# A minibinder against a Rokubacteria NADH-quinone oxidoreductase

The starting design was a 71-residue minibinder that lay against an NADH-quinone oxidoreductase from Candidatus Rokubacteria bacterium, using mainly its third strand and second helix. All structures here were computed rather than measured, as was every verdict on whether an edit helped or hurt binding.

Target sequence: MTAADARARIQERFGMNAIADGGLAVTLPRERWQEFGRFAREELGCRYFNWLSAVDWKDQGLEVLCRVENLDAALVLTMRTRLAAGETACPTLTALYRGADWMERECYDMFGVVFEGHPDLRRILLSEDWEGYPLRKDYAVDTPFAPYR

Starting binder: GKEELEKLAEEFKEKMEKIFPGEDIEIEIEYPDDKDDDDQLVILSMPGYKFVSTKDTIERYLKIILKIYLN

Predicted complex (target, then binder):
């Protein structure tokens, strides 16, 4: 499957135009995140999970990003979803990709993204009593934490 | 900018190598676009781990980890 074939299939199934970005990139509404992830895995052959992360765009909200690959076709696909301002929920990809488990926990830990349906969503790098989400842009880097909570 | 980020990554690598002597702690910084601003995406890679975010966020991440675990 070529990148051009994948782009055409994305347009046909989702009405979305994938753009060139070191591979293909597509921006999705959050409500279609899992549906697209299943399509990418099962129909585009993107069975390799590379990474999942988040970005804080301040007043424009949080964004969740995921890169998956069809290694046999050398197809690289980046899925992006912008959460609405103040929204922190995103559907989990753990049922599709085991590799999402730890990286979704890191996004929760650092940004406060709540991955709906994650089997064990809890902090992984910071202590449980750490206050706030230090990679949000409104977090003061020198903010004291309460280590005894 | 890019120089501060790479300096932070080198400091992180050096501290990790002191904690885990004999481990090959390879850290790579990639810039997937040509921008040179705070919104530039950066890929921080090490064995078994990738973290992708804006340049400002990656710098903040490294500072936090250095403060908490390697200080």
């Amino acid at each position: 499957m070529t990148a051009a074939d994948a782009r055409a299939r994305i347009q046909e199934r989702f009405g979305m135009n994938a753009i060139a970005d070191g591979g293909l990139a597509v921006t999705l509404p959050r409500e279609r995140w899992q549906e697209f992830g299943r399509f990418a895995r099962e129909e585009l052959g993107c069975r390799y999970f590379n990474w999942l992360s988040a970005v804080d765009w301040k007043d424009q909200g949080l964004e969740v990003l995921c890169r998956v690959e069809n290694l046999d076709a050398a197809l690289v696909l980046t899925m992006r979803t912008r959460l609405a301002a103040g929204e922190t929920a995103c559907p989990t990809l753990t049922a599709l990709y085991r590799g999402a488990d730890w990286m979704e926990r890191e996004c929760y830990d650092m940004f406060g993204v709540v991955f709906e349906g994650h089997p064990d969503l809890r902090r992984i790098l910071l202590s449980e009593d750490w206050e706030g989400y230090p990679l949000r842009k409104d977090y003061a880097v020198d903010t004291p934490f309460a280590p005894y909570r | 900018g890019k120089e501060e980020l790479e300096k932070l990554a080198e400091e992180f690598k050096e501290k990790m190598e002191k904690i885990f002597p004999g481990e090959d702690i390879e850290i790579e910084i990639e810039y997937p676009d040509d921008k040179d601003d705070d919104d530039q995406l950066v890929i921080l890679s090490m064995p078994g781990y990738k973290f992708v975010s804006t340049k400002d966020t990656i710098e903040r991440y490294l500072k936090i980890i250095l403060k908490i675990y390697l200080n």

On the binder's third strand, V52 made a backbone hydrogen bond to target S53 and packed on target W51, while Y49 and F51 reached target E106. Binder D39 and T54 rested on target W57. Along the second helix, D56 formed a salt bridge with target K137; T57, R60 and Y61 gathered around target L135; and I64 and I68 met target P134 and W130, respectively.

Each variant was compared with the parent sequence, meaning the best design up to that point. All edits are in the binder.

## The sheet edge and the helix beside it

Q40S gave a better predicted binder and became the parent sequence. Neither side chain at this loop position held a steady contact, so any effect was presumably indirect. Binder T54 and T57 gained hydrogen bonds to target K137, and binder R60 traded a hydrogen bond to the backbone of target Y139 for one to that of R136.

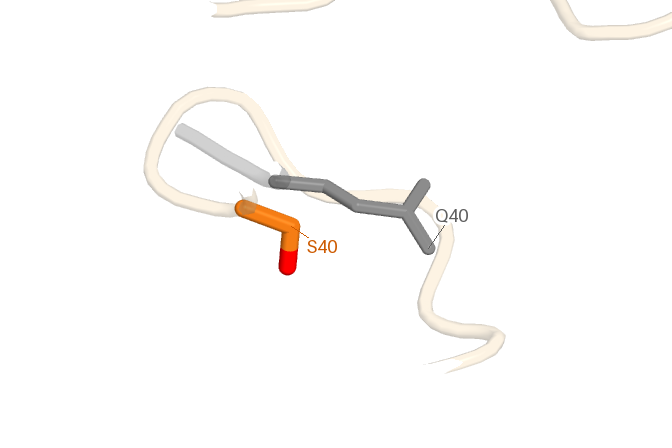
Close-up of Q40S, with the old side chain gray and the new one orange; target residues, otherwise blue, are too distant to be drawn. Dashes in these pictures mark polar contacts in a single prediction; the description keeps to bonds found in a majority of the models.

V52T, Y61N and I64V together were predicted to be strongly deleterious, and the binder could no longer be placed reliably. V52 had packed on target W51, Y61 had bridged target E106 and L135, and I64 had covered target P134. Each edit reduced nonpolar surface, but their shares of the loss could not be separated.

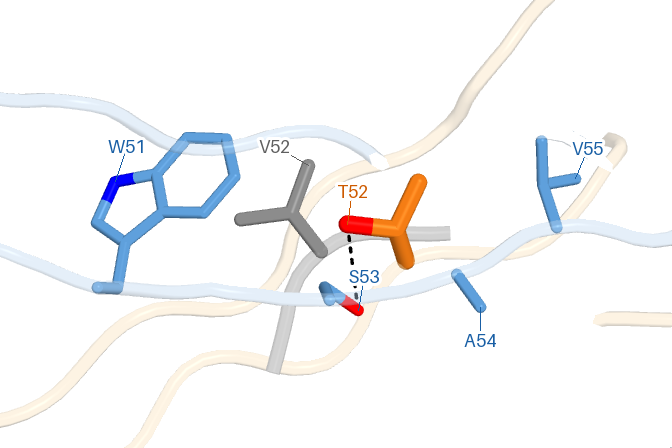
V52T with target W51, S53, A54 and V55.

I64E alone made a much poorer predicted binder, with no dependable pose. It replaced the hydrocarbon lying on target P134 with a carboxylate, which would probably be costly to strip of water against a proline ring.

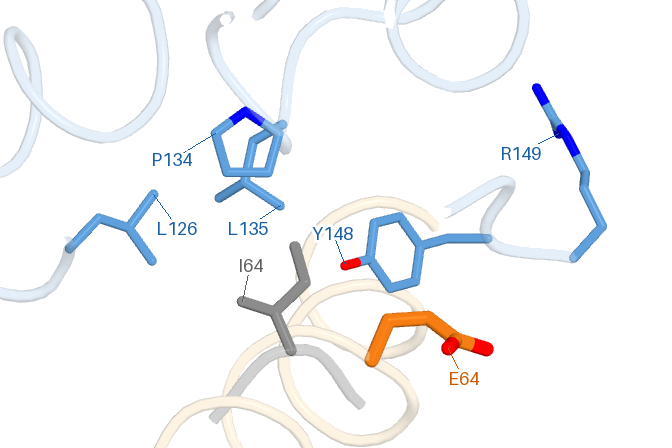
I64E with target L126, P134 and L135 among the surrounding residues.

The pair K50P and R60F was also predicted to be highly deleterious, leaving the docking uncertain. K50 had packed on target W51, and proline fits poorly within a strand. R60 had lain on target L135 and V141 while hydrogen bonding to the backbone of target P134 and R136, which a phenyl ring cannot do. Either edit might have sufficed.

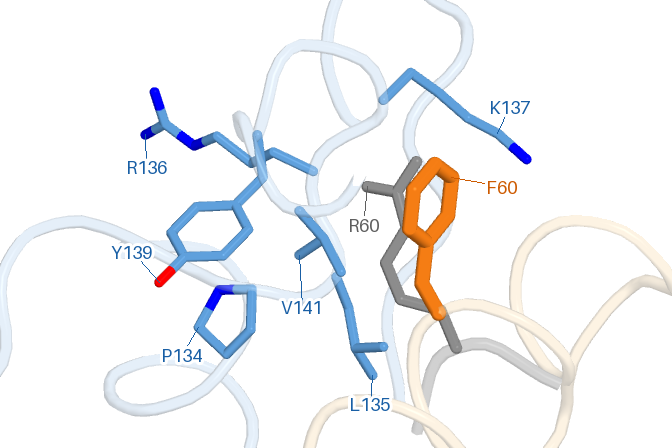
R60F beside target P134, L135, R136 and V141.

Combining L41M, V52L and R60E produced a far poorer predicted binder that lacked a credible pose. L41 had only grazed target V55, L65 and R80, whereas V52 sat at the strand pairing. Glutamate at 60 would face backbone carbonyls with no hydrogen to donate, a plausible liability that this variant did not isolate.

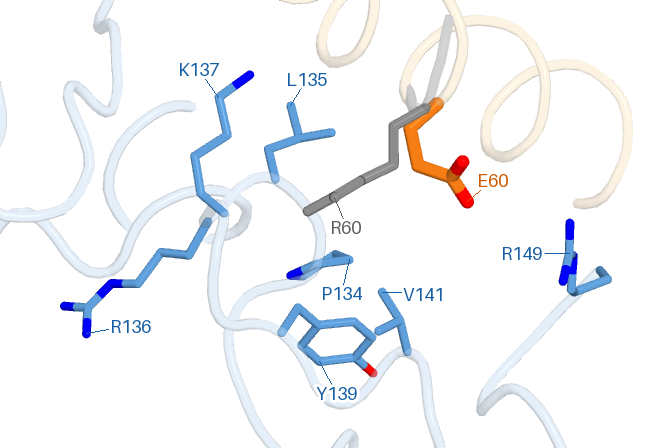
R60E beside target P134, L135, R136 and K137.

## The flanks of the paired strand

L41V was predicted to be severely deleterious by itself, and no convincing complex emerged. The leucine's faint contacts with target V55, L65 and R80 hardly explained that. Its shape may have mattered to the packing of the binder's own second strand.

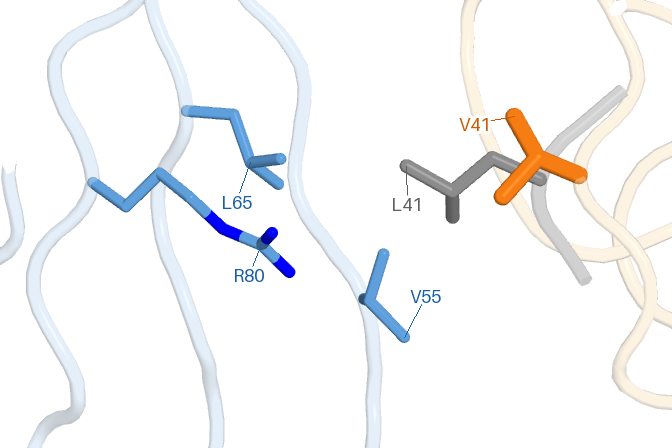
L41V with target V55, L65 and R80.

With T57R, the design was a much poorer predicted binder whose position was unresolved. The threonine had packed on target F111 and L135 and hydrogen bonded to target K137. Arginine was probably too long for that space, and would have brought positive charge near the lysine.

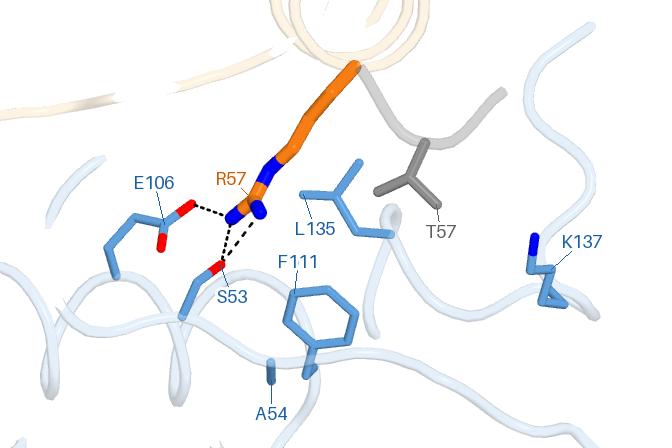
T57R with target F111, L135 and K137 among its neighbors.

G48A with Y49M was predicted to be strongly deleterious, again without a trustworthy pose. G48 had no steady target contact, though alanine could have strained its loop. Y49 had packed on target W102 and E106 and hydrogen bonded to the latter, and methionine offered neither ring nor hydroxyl.

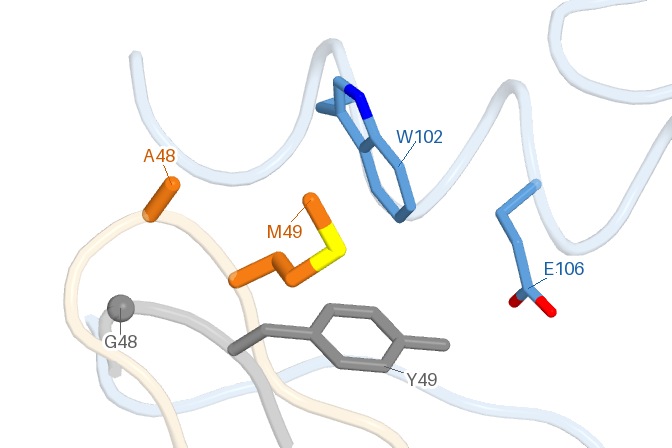
Y49M and G48A with target W102 and E106.

The variant carrying F51G, T57A and Y61L was a poorer predicted binder. Its placement was uncertain too, although the drop was less severe. All three original side chains had packed on target L135, F51 and T57 also on target F111, and T57 and Y61 had hydrogen bonded to target K137 and E106, respectively. Thinning this cluster probably accounted for the loss.

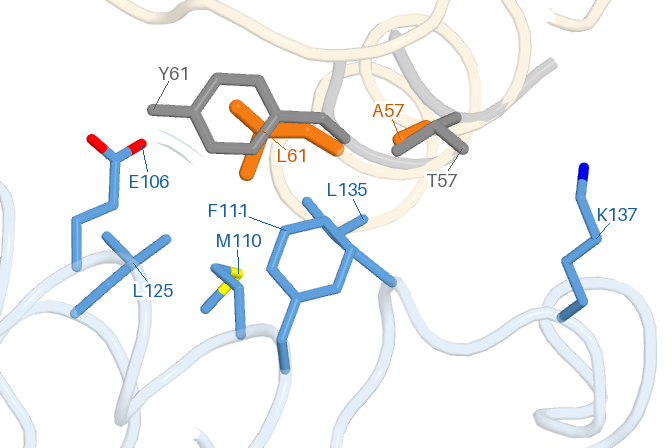
Y61L and T57A with target E106, F111, L135 and K137.

P32D and T54I together were predicted to be beneficial, and both entered the parent sequence. Position 32 made no steady contact in either form. Residue 54 gave up its hydrogen bond to target K137 but now packed on target V55 as well as W57, a patch suited to isoleucine.

The binder also shifted. Its E30 formed a salt bridge with target R67, L41 packed on target W51, and K50 hydrogen bonded to target N50. Meanwhile binder F51 and T57 left target F111, and binder S53 lost a hydrogen bond to the backbone of target A54. The isoleucine offered the more direct explanation, but neither edit was tested alone.

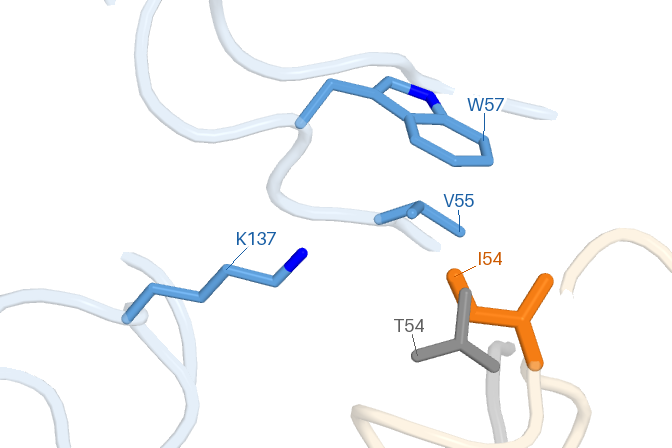
T54I with target V55, W57 and K137.

## Around target W51 and K137

D39Y, I43A and Y61E yielded a far poorer predicted binder with no settled pose. D39 had rested on target W57, I43 had brushed target W51, and Y61 had packed on target L135. A charge against that leucine looked unfavorable, though the other edits could have contributed.

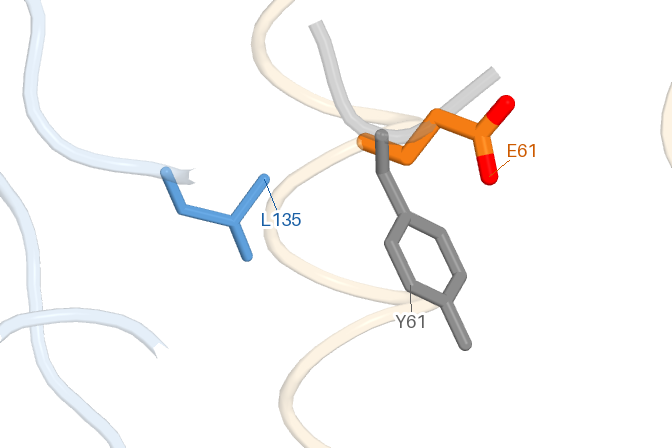
Y61E near target L135, with the variant laid onto the earlier design's pose.

D56L was predicted to be highly deleterious, and the binding mode became unclear. The aspartate had both packed on target K137 and formed a salt bridge with it. Leucine probably left that lysine without a nearby polar partner.

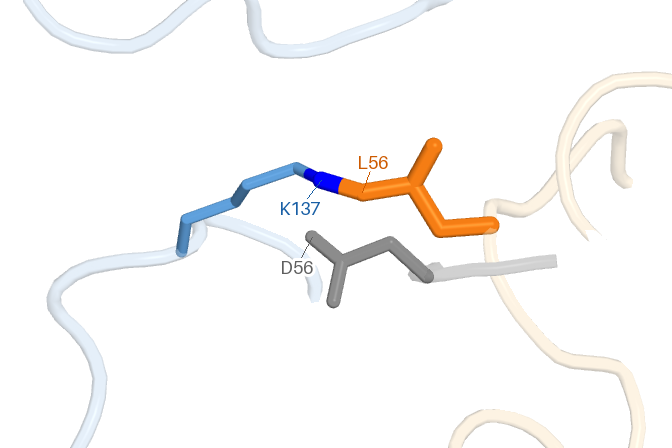
D56L beside target K137.

I43L made a poorer predicted binder. The isoleucine's light touch on target W51 disappeared, as did the salt bridge from binder E30 to target R67 and the packing of binder D56 and R60 on target K137. New contacts, including binder F51 on target E106, apparently did not compensate. Moving the side chain's branch point may have altered how the sheet sat.

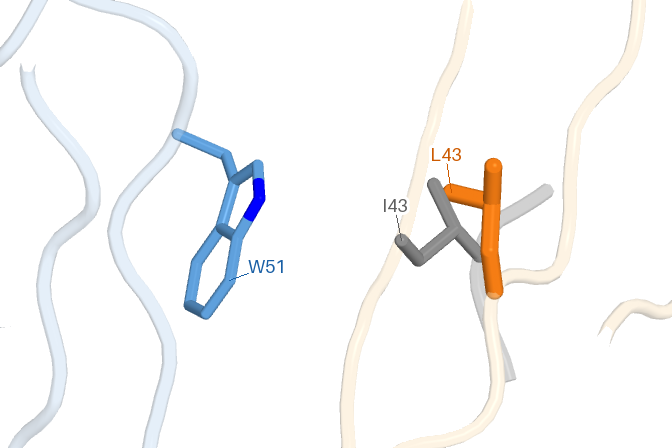
I43L near target W51.

L41K was predicted to be strongly deleterious and gave no reliable complex. The leucine by now packed on target W51, and lysine would have put a positive charge near target R67 and R80. Since valine had also fared badly, both leucine's shape and its nonpolar character seemed to matter.

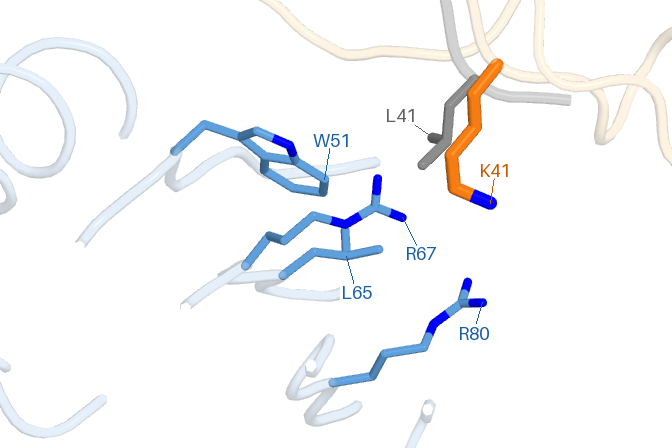
L41K with target W51, L65, R67 and R80.

On its own, V52L gave a much poorer predicted binder that could not be docked with confidence. Valine had packed on target W51 while its backbone bonded to target S53. Leucine has the same backbone groups, but is larger and less inclined to form strands, so it probably disturbed a close fit.

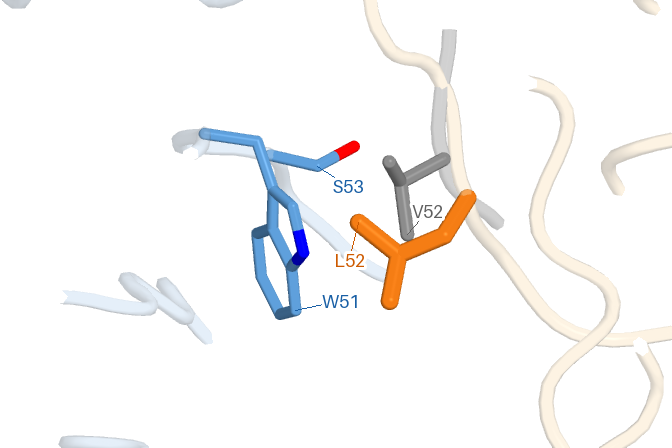
V52L with target W51 and S53.

D56N was predicted to be deleterious, though the complex kept a defined pose. Asparagine made only glancing contact with target K137, and the salt bridge was gone. Binder E30 also lost its bridge to target R67, while binder L41 gained packing on target L65. With the leucine result, this pointed to a need for negative charge at 56.

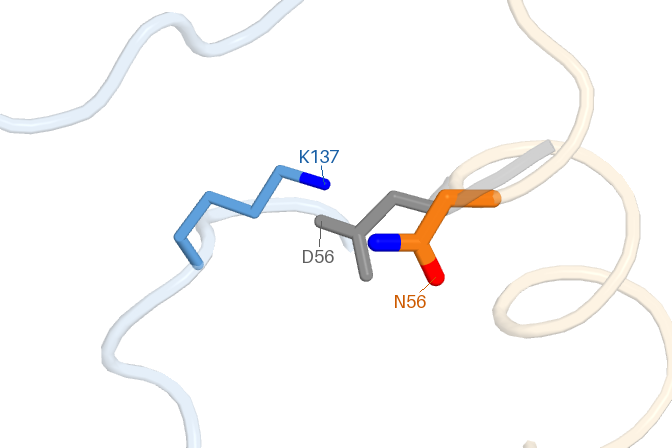
D56N beside target K137.

## Along the second helix

T57S gave a better predicted binder and was carried forward. Threonine had packed on target L135, whereas serine only skimmed target L135 and F111. Binder R60 gained a hydrogen bond to the backbone of target K137, and I64 gained packing on target W130 and Y139, although binder K67 and I68 lost contact with target W130 and M110, respectively. Removing a methyl group may have let the helix settle differently, consistent with arginine's poor showing here.

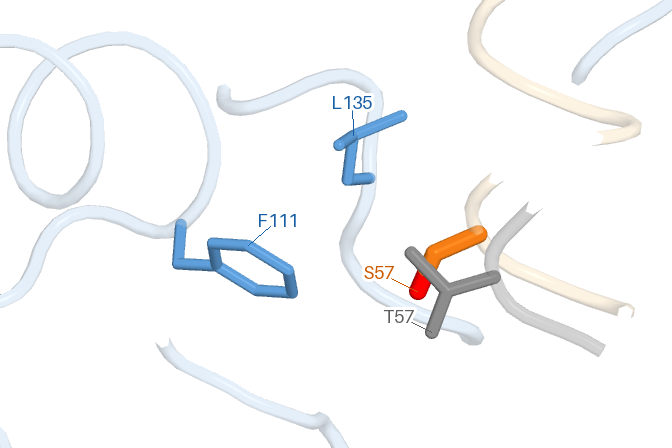
T57S with target F111 and L135.

E28K, E59Q and K67P were jointly predicted to be beneficial, and the parent sequence took all three. None of these positions had a steady target contact before or after, and binder F51 lost its packing on target L135. The contacts did not explain the gain, and no single edit could be credited.

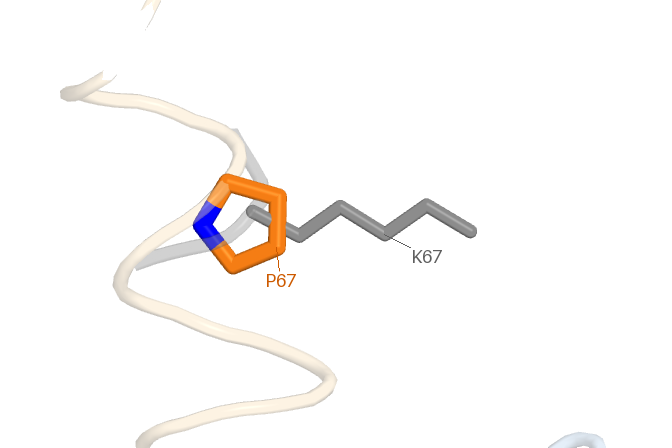
K67P, with no target residue close enough to be drawn.

D39Y, I64M and Y69F together made a far poorer predicted binder, with its orientation in doubt. D39 had lain on target W57, I64 had fitted against target P134, Y139 and V141, and Y69 had hydrogen bonded to the backbone of target L125. Phenylalanine lacked the hydroxyl for that bond, and methionine changed the packing shape, but the responsible edit remained unknown.

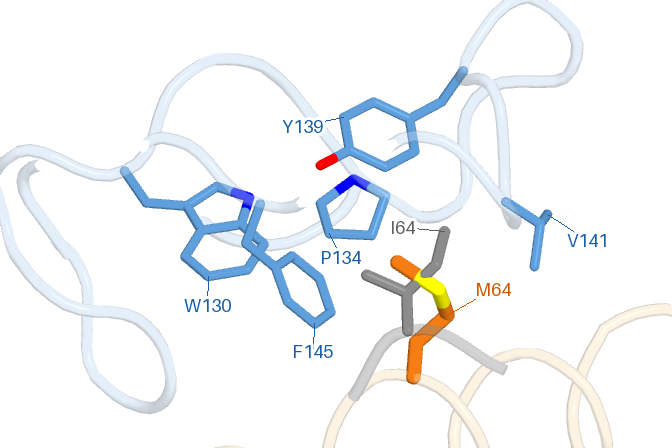
I64M with target W130, P134, Y139 and V141.

## The assembled complex

The best design overall carried E28K, P32D, Q40S, T54I, T57S, E59Q and K67P. It was a far better predicted binder than the start, with a confidently modelled interface.

Final binder: GKEELEKLAEEFKEKMEKIFPGEDIEIKIEYDDDKDDDDSLVILSMPGYKFVSIKDSIQRYLKIILPIYLN

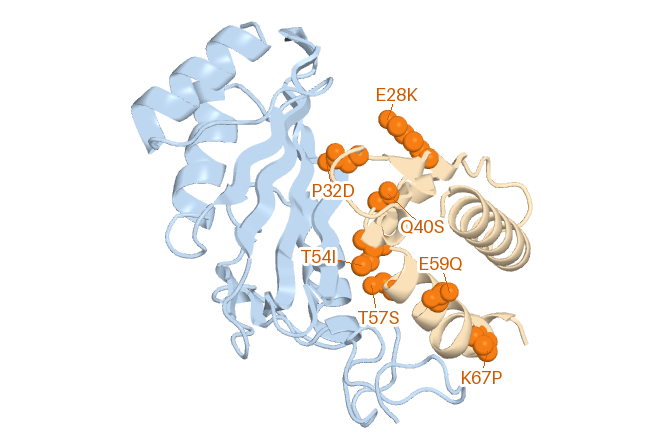
The whole final complex, with the target pale blue, the binder pale orange and side chains that differ from the start as orange spheres.

## What this target wants

At the target's sheet, the predictions favored a strand paired with S53, with valine at binder 52 against target W51. They preferred leucine at 41 and isoleucine at 43, where even conservative edits were costly. Isoleucine at 54 suited target V55 and W57, though it arrived with another edit. Binder E30, Y49 and K50 supplied polar contacts to target R67, E106 and N50, respectively.

Along the binder's helix, the predictions favored aspartate at 56 for target K137, a small serine at 57, and isoleucine at 64 over target P134. Binder R60 bonded to the backbone of target R136, K137 and Y139, Y61 covered target L135, and I65, I68 and Y69 extended the interface to target M110, W130 and L125. R60 and Y61 were only replaced in combinations, so the case for keeping them was less direct.

The clearest things to avoid, on these predictions, were charge at binder 41 or 64, extra bulk at 52 or 57, and loss of the negative charge at 56.